Client: My target is the cell shape determination protein CcmA from Bacteroidota.

Target sequence: MAKIYSEHETNAINIIGIGTQITGDVKSNSDIRVDGSLTGKLITKGKVVIGESGKVNGEINCKNSDVEGTIEGKIKVTELLSLKTKAKIKGDIIAAKLAIEPGCQFSGNCDMNAGSQTNEETIIQNDKTAKPEIGAK

Starting minibinder: GRPYLDVDLTGRYADPAAAAREVVARAAREPPQPVYVRGPIGMNPNFDLRKAKSPAERRRMLDNMRKMLRIMLEAARQ

Co-folded model of the target and the binder:
Amino acid sequence: MAKIYSEHETNAINIIGIGTQITGDVKSNSDIRVDGSLTGKLITKGKVVIGESGKVNGEINCKNSDVEGTIEGKIKVTELLSLKTKAKIKGDIIAAKLAIEPGCQFSGNCDMNAGSQTNEETIIQNDKTAKPEIGAK
Amino acid sequence: GRPYLDVDLTGRYADPAAAAREVVARAAREPPQPVYVRGPIGMNPNFDLRKAKSPAERRRMLDNMRKMLRIMLEAARQ
């Protein structure tokens, strides 16, 4: 345990290695790399990388993602989803921005307005009527 | 007629933005229906415009289709 007030911002990169199989949910604030198998939900505020050998069956929720492996189910990315040449996705994609390498396989629904219209972080447009009247304490 | 649009965009590299706009314009003129797209090898996105529950949501879904189709074709051009 660190005794220093050094910010607790040090995020470890989590790696689910080849041969590791998880059934259940993974929740983190850090970047996560999946080279093994996950059945369930993967939720992070950081980046998710699905390596070529990685398989996720279920749901992914993250800020950014690079996909080289296989996803069956739903992937929701609040910023950029990058589909690399070997990626295989069956199901639903929700992403603000999508980058596609030729050769990847995708079948299903794609919604690219999630990041541009998501209010999950309570980000309010600078509308001059939205803020100042809350002089309440 | 069929109750859906089946659109083949393979090989439409010369002007991805124009191709995407053409598909969206057609989808916008016709009654709400599913749109199935065959893109570059392995890219088969679909969009069900019947799911829009308001004019604003319909506009959002059409814009979504335009963006996805353009990105897909831009990638294939490279």
């Amino acid at each position: 345990m660190a005794k220093i007030y050094s910010e607790h911002e040090t995020n470890a990169i989590n790696i689910i290695g080849i041969g590791t199989q998880i059934t259940g949910d993974v929740k983190s604030n850090s970047d996560i790399r999946v080279d093994g198998s996950l059945t369930g939900k993967l939720i992070t505020k950081g980046k998710v990388v699905i390596g070529e050998s990685g398989k996720v069956n279920g749901e992914i929720n993250c800020k950014n993602s690079d996909v080289e492996g296989t996803i069956e189910g739903k992937i929701k990315v609040t910023e950029l989803l990058s589909l690399k040449t070997k990626a295989k996705i069956k199901g639903d994609i929700i992403a603000a921005k999508l980058a596609i390498e030729p050769g990847c396989q995708f079948s299903g629904n794609c919604d690219m307005n999630a990041g541009s219209q998501t209010n999950e972080e309570t980000i309010i447009q600078n509308d001059k009527t939205a803020k100042p009247e809350i002089g309440a304490k | 007629g069929r109750p859906y649009l089946d659109v083949d965009l393979t090989g439409r590299y010369a002007d991805p933005a124009a191709a995407a706009r053409e598909v969206v314009a057609r989808a916008a003129r016709e009654p709400p229906q599913p749109v199935y797209v065959r893109g570059p090898i392995g890219m088969n996105p679909n969009f069900d415009l019947r799911k829009a529950k308001s004019p604003a949501e319909r506009r959002r879904m059409l814009d979504n289709m335009r963006k996805m189709l353009r990105i897909m074709l831009e990638a294939a051009r490279q």

Where does the binder sit?

Consultant: Its third strand and the preceding loop pair with the backbone of target F106 and G108. Its second helix covers target L98, I100, F106, C110 and M112, and reaches polar D111 and N113. All structures here, and all verdicts on binding, are computed rather than measured.

Client: Take M43→N + N44→D + R60→K. Binder M43 rests against target I100, C104 and F106, N44 pairs with F106's backbone, and R60 salt-bridges D111 and contacts N113. Gain, loss or no change?

Consultant: A large predicted loss, with no reliable pose. Putting polar asparagine against a hydrophobic patch is a plausible cause, though the mutations aren't separated.

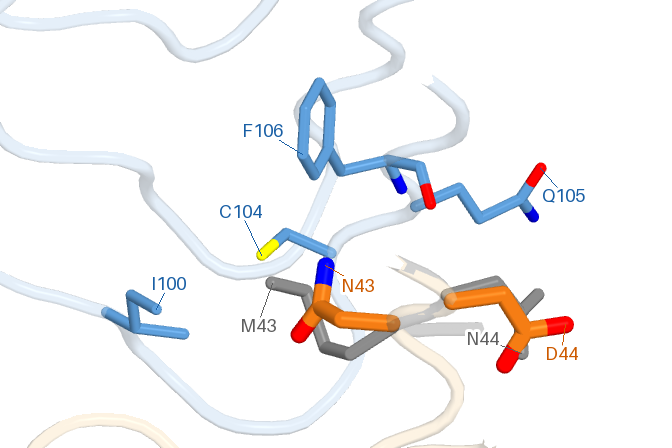
M43→N + N44→D on the parent's pose near target I100, C104 and F106, with old side chains gray, new ones orange and target residues blue. Dashes in these pictures mark polar contacts in a single prediction; some don't hold up in repeat predictions, and the text doesn't count them.

Client: Does N46→Y + R60→H make a better or worse binder? Binder N46, on the strand, hydrogen-bonds to target G108 and N109, while helical R60 meets D111 and N113.

Consultant: A worse one is predicted, and its placement is uncertain. Tyrosine may crowd the paired strands, and shorter, mostly neutral histidine probably gives up the salt bridge.

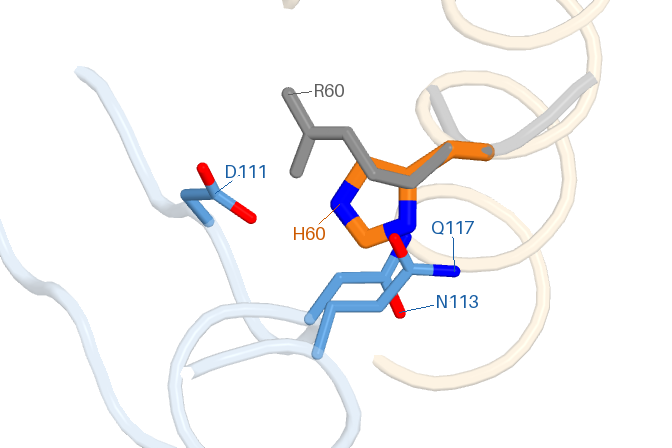
R60→H on the parent's pose, near target D111, N113 and Q117.

Client: Does M43→F + N64→L + M72→F improve binding? Binder M43 lies on the hydrophobic patch, N64 hydrogen-bonds to the backbone of target C110 and M112, and M72 grazes I100.

Consultant: No, predicted binding declines sharply, and no convincing pose emerges. Leucine cannot form asparagine's side-chain hydrogen bonds, and the new rings may also fit poorly.

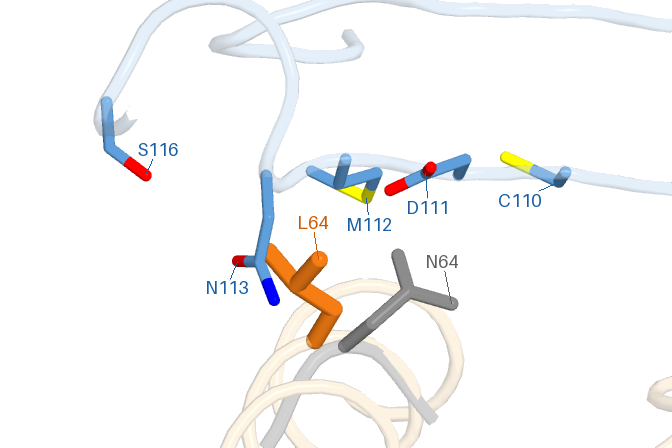
N64→L on the parent's pose, beside target C110 through N113.

Client: Is R12→K + A14→E + M68→F favourable? Binder loop residues R12 and A14 have no lasting target contact, while helical M68 touches target L98, F106, C110 and M112.

Consultant: Yes, strongly favourable in the prediction, and this becomes the parent sequence. F68 contacts target L98, I100, F106 and C110, and binder N44 gains a backbone bond to G108. The rigid ring probably fills that hydrophobic surface better, although the loop mutations could contribute.

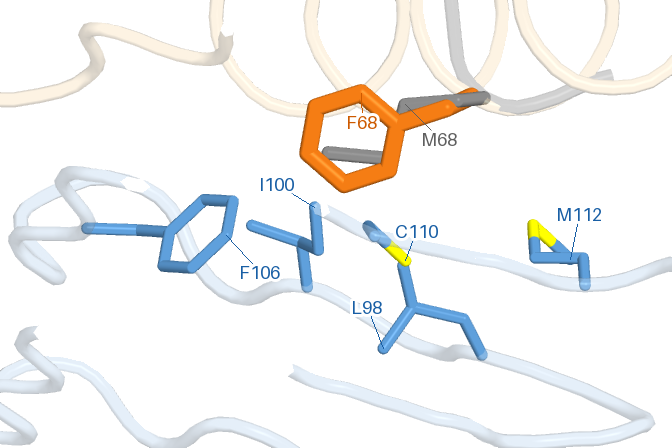
M68→F among target L98, I100, F106, C110 and M112.

Client: Is the I41→P + N46→D mutant worse than the parent sequence? Binder I41, in a loop, brushes target C104, and N46 bonds to G108 and N109.

Consultant: No, it's predicted to be better, so both mutations carry forward. The pose shifts, but both positions keep their contacts, which therefore don't explain the gain. Proline might stiffen the approach to the strand, or aspartate's charge might help.

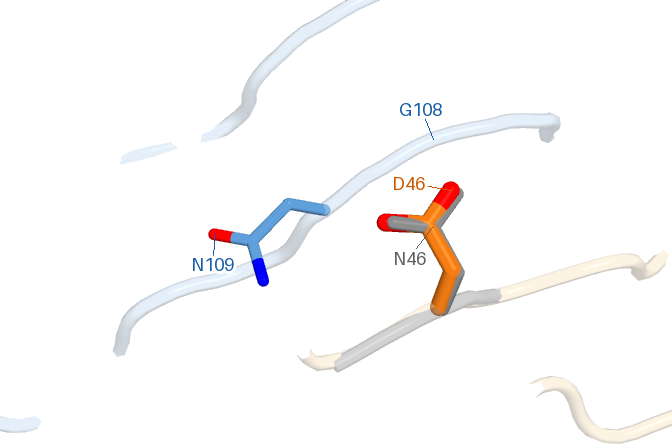
N46→D beside target G108 and N109.

Client: Binder N44 pairs with target F106 and G108 and touches S107, while helical A75 meets I100. Gain, loss or no change from N44→H + A75→L?

Consultant: A large computed loss. H44 keeps those contacts and L75 also reaches target P102, but the binder moves. Its D46 loses the bond to N109, M43 leaves Q105, and N64 trades its C110 bond for bonds to D111 and N113. Leucine's bulk may displace the helix.

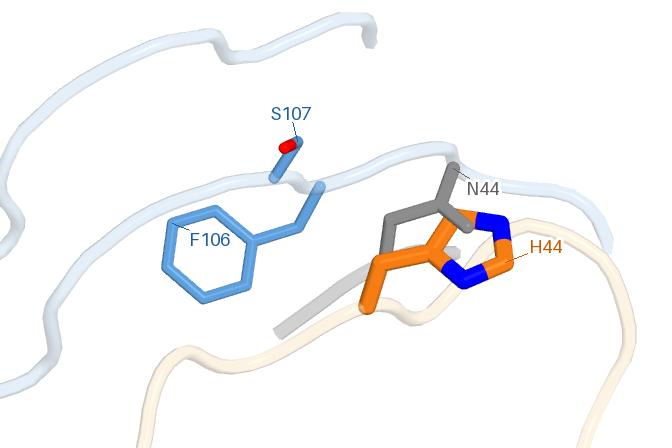
N44→H beside target F106 and S107.

Client: Does A19→V + A27→L + M61→L make the binder better or worse? None of these helical residues steadily touches the target.

Consultant: Neither; predicted binding stays comparable, and the parent sequence stands. The pose shifts and binder N44 slips off target S107. The new side chains make no steady contact either, which probably explains the tolerance.

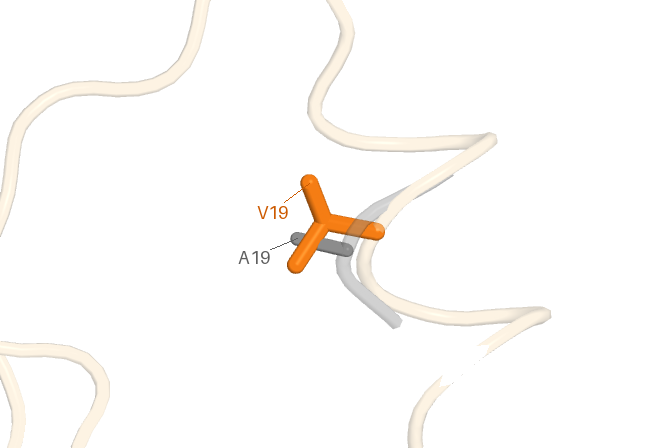
A19→V with the parent laid onto the new pose and no target residue nearby.

Client: Does D46→T + A75→F improve on the parent sequence? Binder D46 lies against target G108 and bonds to it and N109, while A75 touches I100.

Consultant: No, modelled binding declines. In a shifted pose, F75 meets target A99 and I100, while T46 keeps only the backbone bond to G108. The extra hydrophobic contact apparently fails to offset a looser strand.

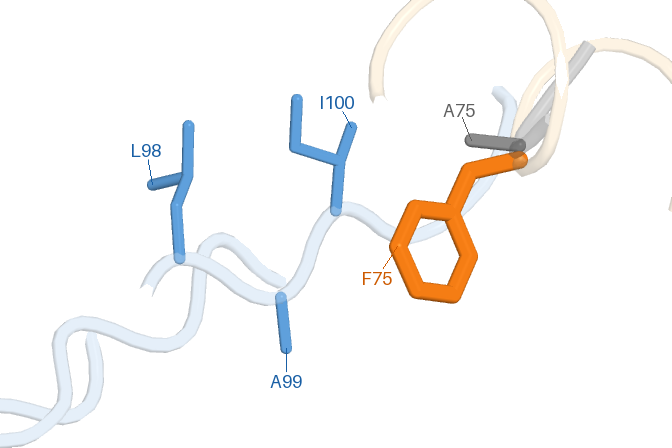
A75→F near target L98, A99 and I100, with the parent laid onto the new pose.

Client: Is D46→N + K67→R + F68→M favourable? Binder D46 engages target G108 and N109, K67 hydrogen-bonds to N113, and F68 covers L98, I100, F106 and C110.

Consultant: No, it's predicted to be very unfavourable. The binder shifts, and R67 keeps the N113 bond while adding bonds to the backbone of target A96 and M112. Both it and binder R66 salt-bridge target E121. However, M68 lacks the I100 contact and N46 only skims its partners. New polar links seemingly cannot replace good packing and strand pairing.

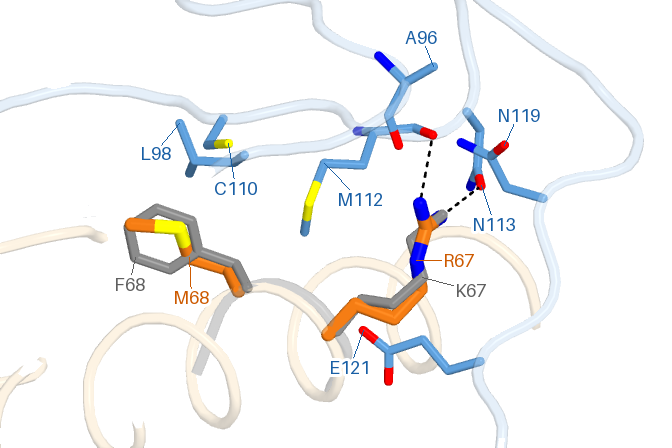
F68→M + K67→R near target L98, C110, M112 and E121, with the parent laid onto the new pose.

Client: Is A19→V + A27→L + E30→L worse? These residues, in the binder's first helix and a loop, lack stable target contacts.

Consultant: No, it's computed to be comparable, so the parent sequence stays. With a shift in pose, V19 grazes target P132, L27 meets I134, and L30 stays free. These contacts outside the main site seem to add little.

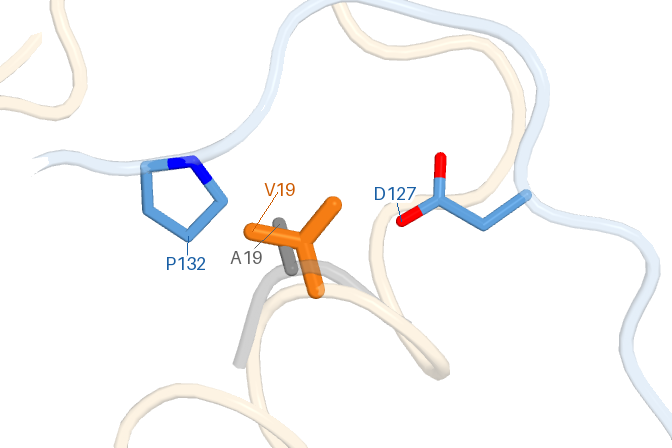
A19→V near target D127 and P132, with the parent laid onto the new pose.

Client: Gain, loss or no change from G42→F + M43→N + F68→I? Binder G42 pairs with target F106's backbone, M43 touches C104, Q105 and F106, and F68 covers the patch around L98.

Consultant: A heavy predicted loss, without a dependable pose. Replacing glycine may strain the loop, while asparagine and isoleucine probably cover the hydrophobic surface less well.

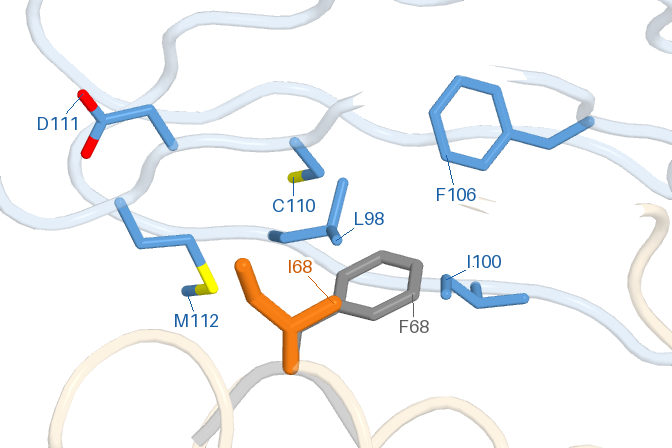
F68→I on the parent's pose, among target L98, I100, F106 and C110.

Client: Is the binder better or worse with M43→T + D46→Q + R60→N? Its M43 spans target C104 to F106, D46 meets G108 and N109, and R60 now contacts N113 and Q117.

Consultant: Much worse, by prediction. The pose moves and binder F68 adds target M112, but T43 hardly reaches C104 and F106, Q46 loses N109, and N60 loses Q117. Threonine may be too short to stand in for methionine.

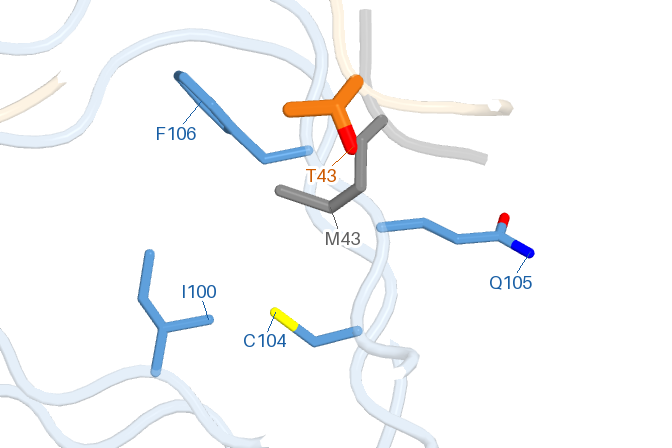
M43→T beside target I100, C104, Q105 and F106.

Client: Does D6→E + P45→F + F68→M improve binding? Binder D6, in the first strand, has no steady contact, P45 brushes target F106 and G108, and F68 sits on the hydrophobic patch.

Consultant: No, expected binding falls steeply, and the pose is unresolved. Removing the ring at 68 may cost packing, and replacing proline may disturb the pairing strand.

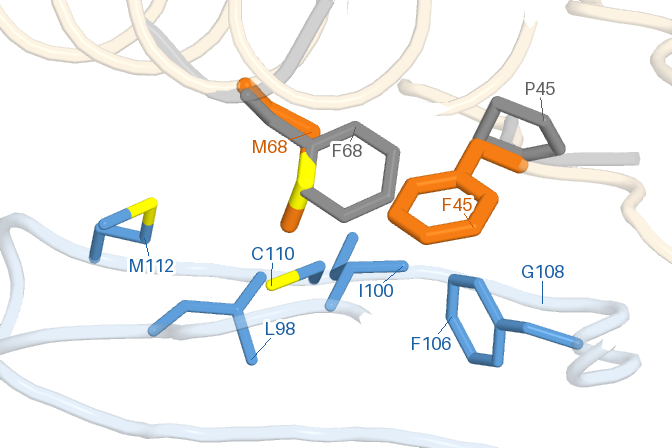
F68→M + P45→F on the parent's pose, near target L98, I100, F106 and G108.

Client: Is D46→T + N64→I + K67→M favourable? Binder D46 bonds to target G108 and N109, N64 to C110 and M112, and K67 to N113.

Consultant: No, the prediction is strongly unfavourable, with no trustworthy placement. Nonpolar side chains at 64 and 67 cannot supply those hydrogen bonds, which probably help position the helix.

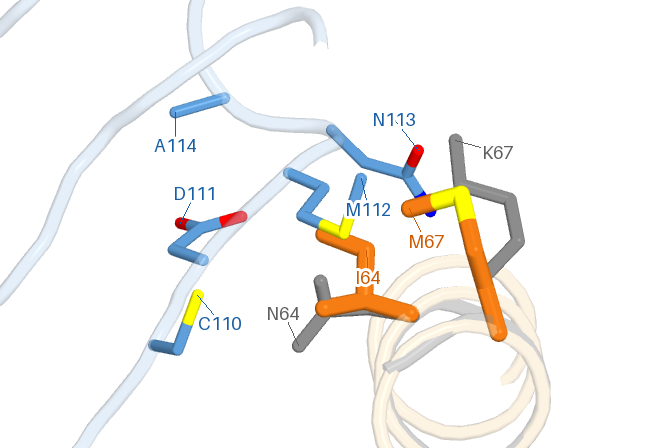
N64→I + K67→M on the parent's pose, beside target C110 through A114.

Client: Is D46→E + N64→Y + I71→R worse? Binder D46 and N64 make the bonds just described, and helical I71 nestles against target L98, I100 and M112.

Consultant: Yes, far worse as modelled. In a rearranged interface, E46 pairs with target G108 and C110, Y64 bonds to A95's backbone, and binder K51 salt-bridges D111. Yet R71 only grazes A99 and I100, and binder R60 and K67 lose their N113 bonds. Charge on the hydrophobic patch and bulk at 64 are both plausible causes.

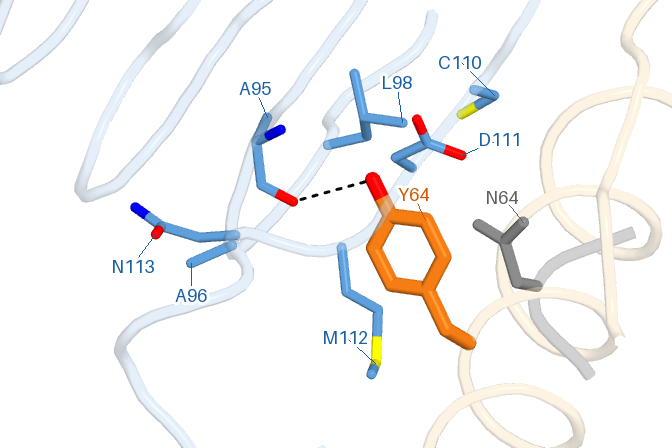
N64→Y near target A95, C110, D111 and M112.

Client: Binder M43 lies along target C104, Q105 and F106, and A75 against I100. Gain, loss or no change from M43→V + A75→L?

Consultant: A large predicted loss. The binder shifts, with L75 touching target I100 and P102 while V43 scarcely reaches C104 and F106. Valine probably lacks the reach, and leucine may again crowd the helix.

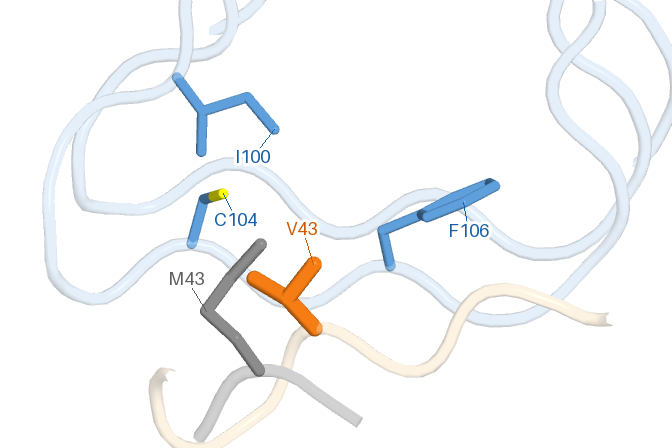
M43→V near target I100, C104 and F106, with the parent laid onto the new pose.

Client: Which design comes out best overall?

Consultant: The one carrying R12→K + A14→E + I41→P + N46→D + M68→F. It is predicted to bind far better than the start, with a confidently modelled interface.

Final sequence: GRPYLDVDLTGKYEDPAAAAREVVARAAREPPQPVYVRGPPGMNPDFDLRKAKSPAERRRMLDNMRKFLRIMLEAARQ

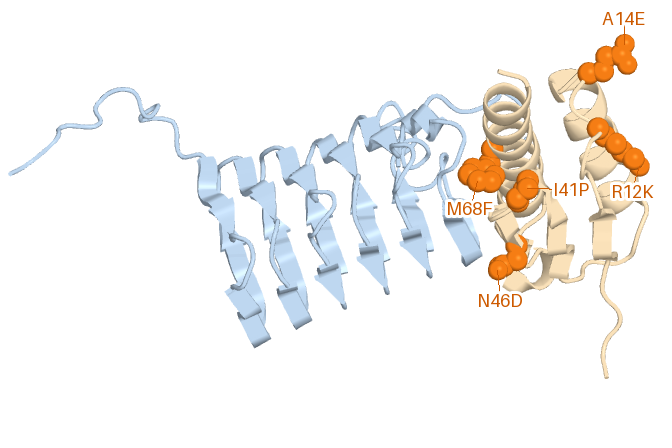
The final complex, with the target pale blue, the binder pale orange and side chains that differ from the start as orange spheres.

Client: What does this target want from a binder?

Consultant: The predictions favour backbone pairing with target F106 and G108 through binder G42, N44 and D46, preceded by proline at 41. Beside that, they favour hydrophobic cover for target L98, I100, C104, F106 and C110, from a long methionine at binder 43, an aromatic ring at 68, isoleucine at 71 and a small alanine at 75. Polar binder R60, N64 and K67 supply hydrogen bonds along target C110 to N113.

They disfavour shorter, polar or aromatic replacements at 43, hydrophobic or bulky ones at 64, charge at 71 and bulk at 75. Every mutant combines mutations, so these preferences remain inferences. Extra contacts bring no predicted benefit here when the strand pairing or central packing suffers.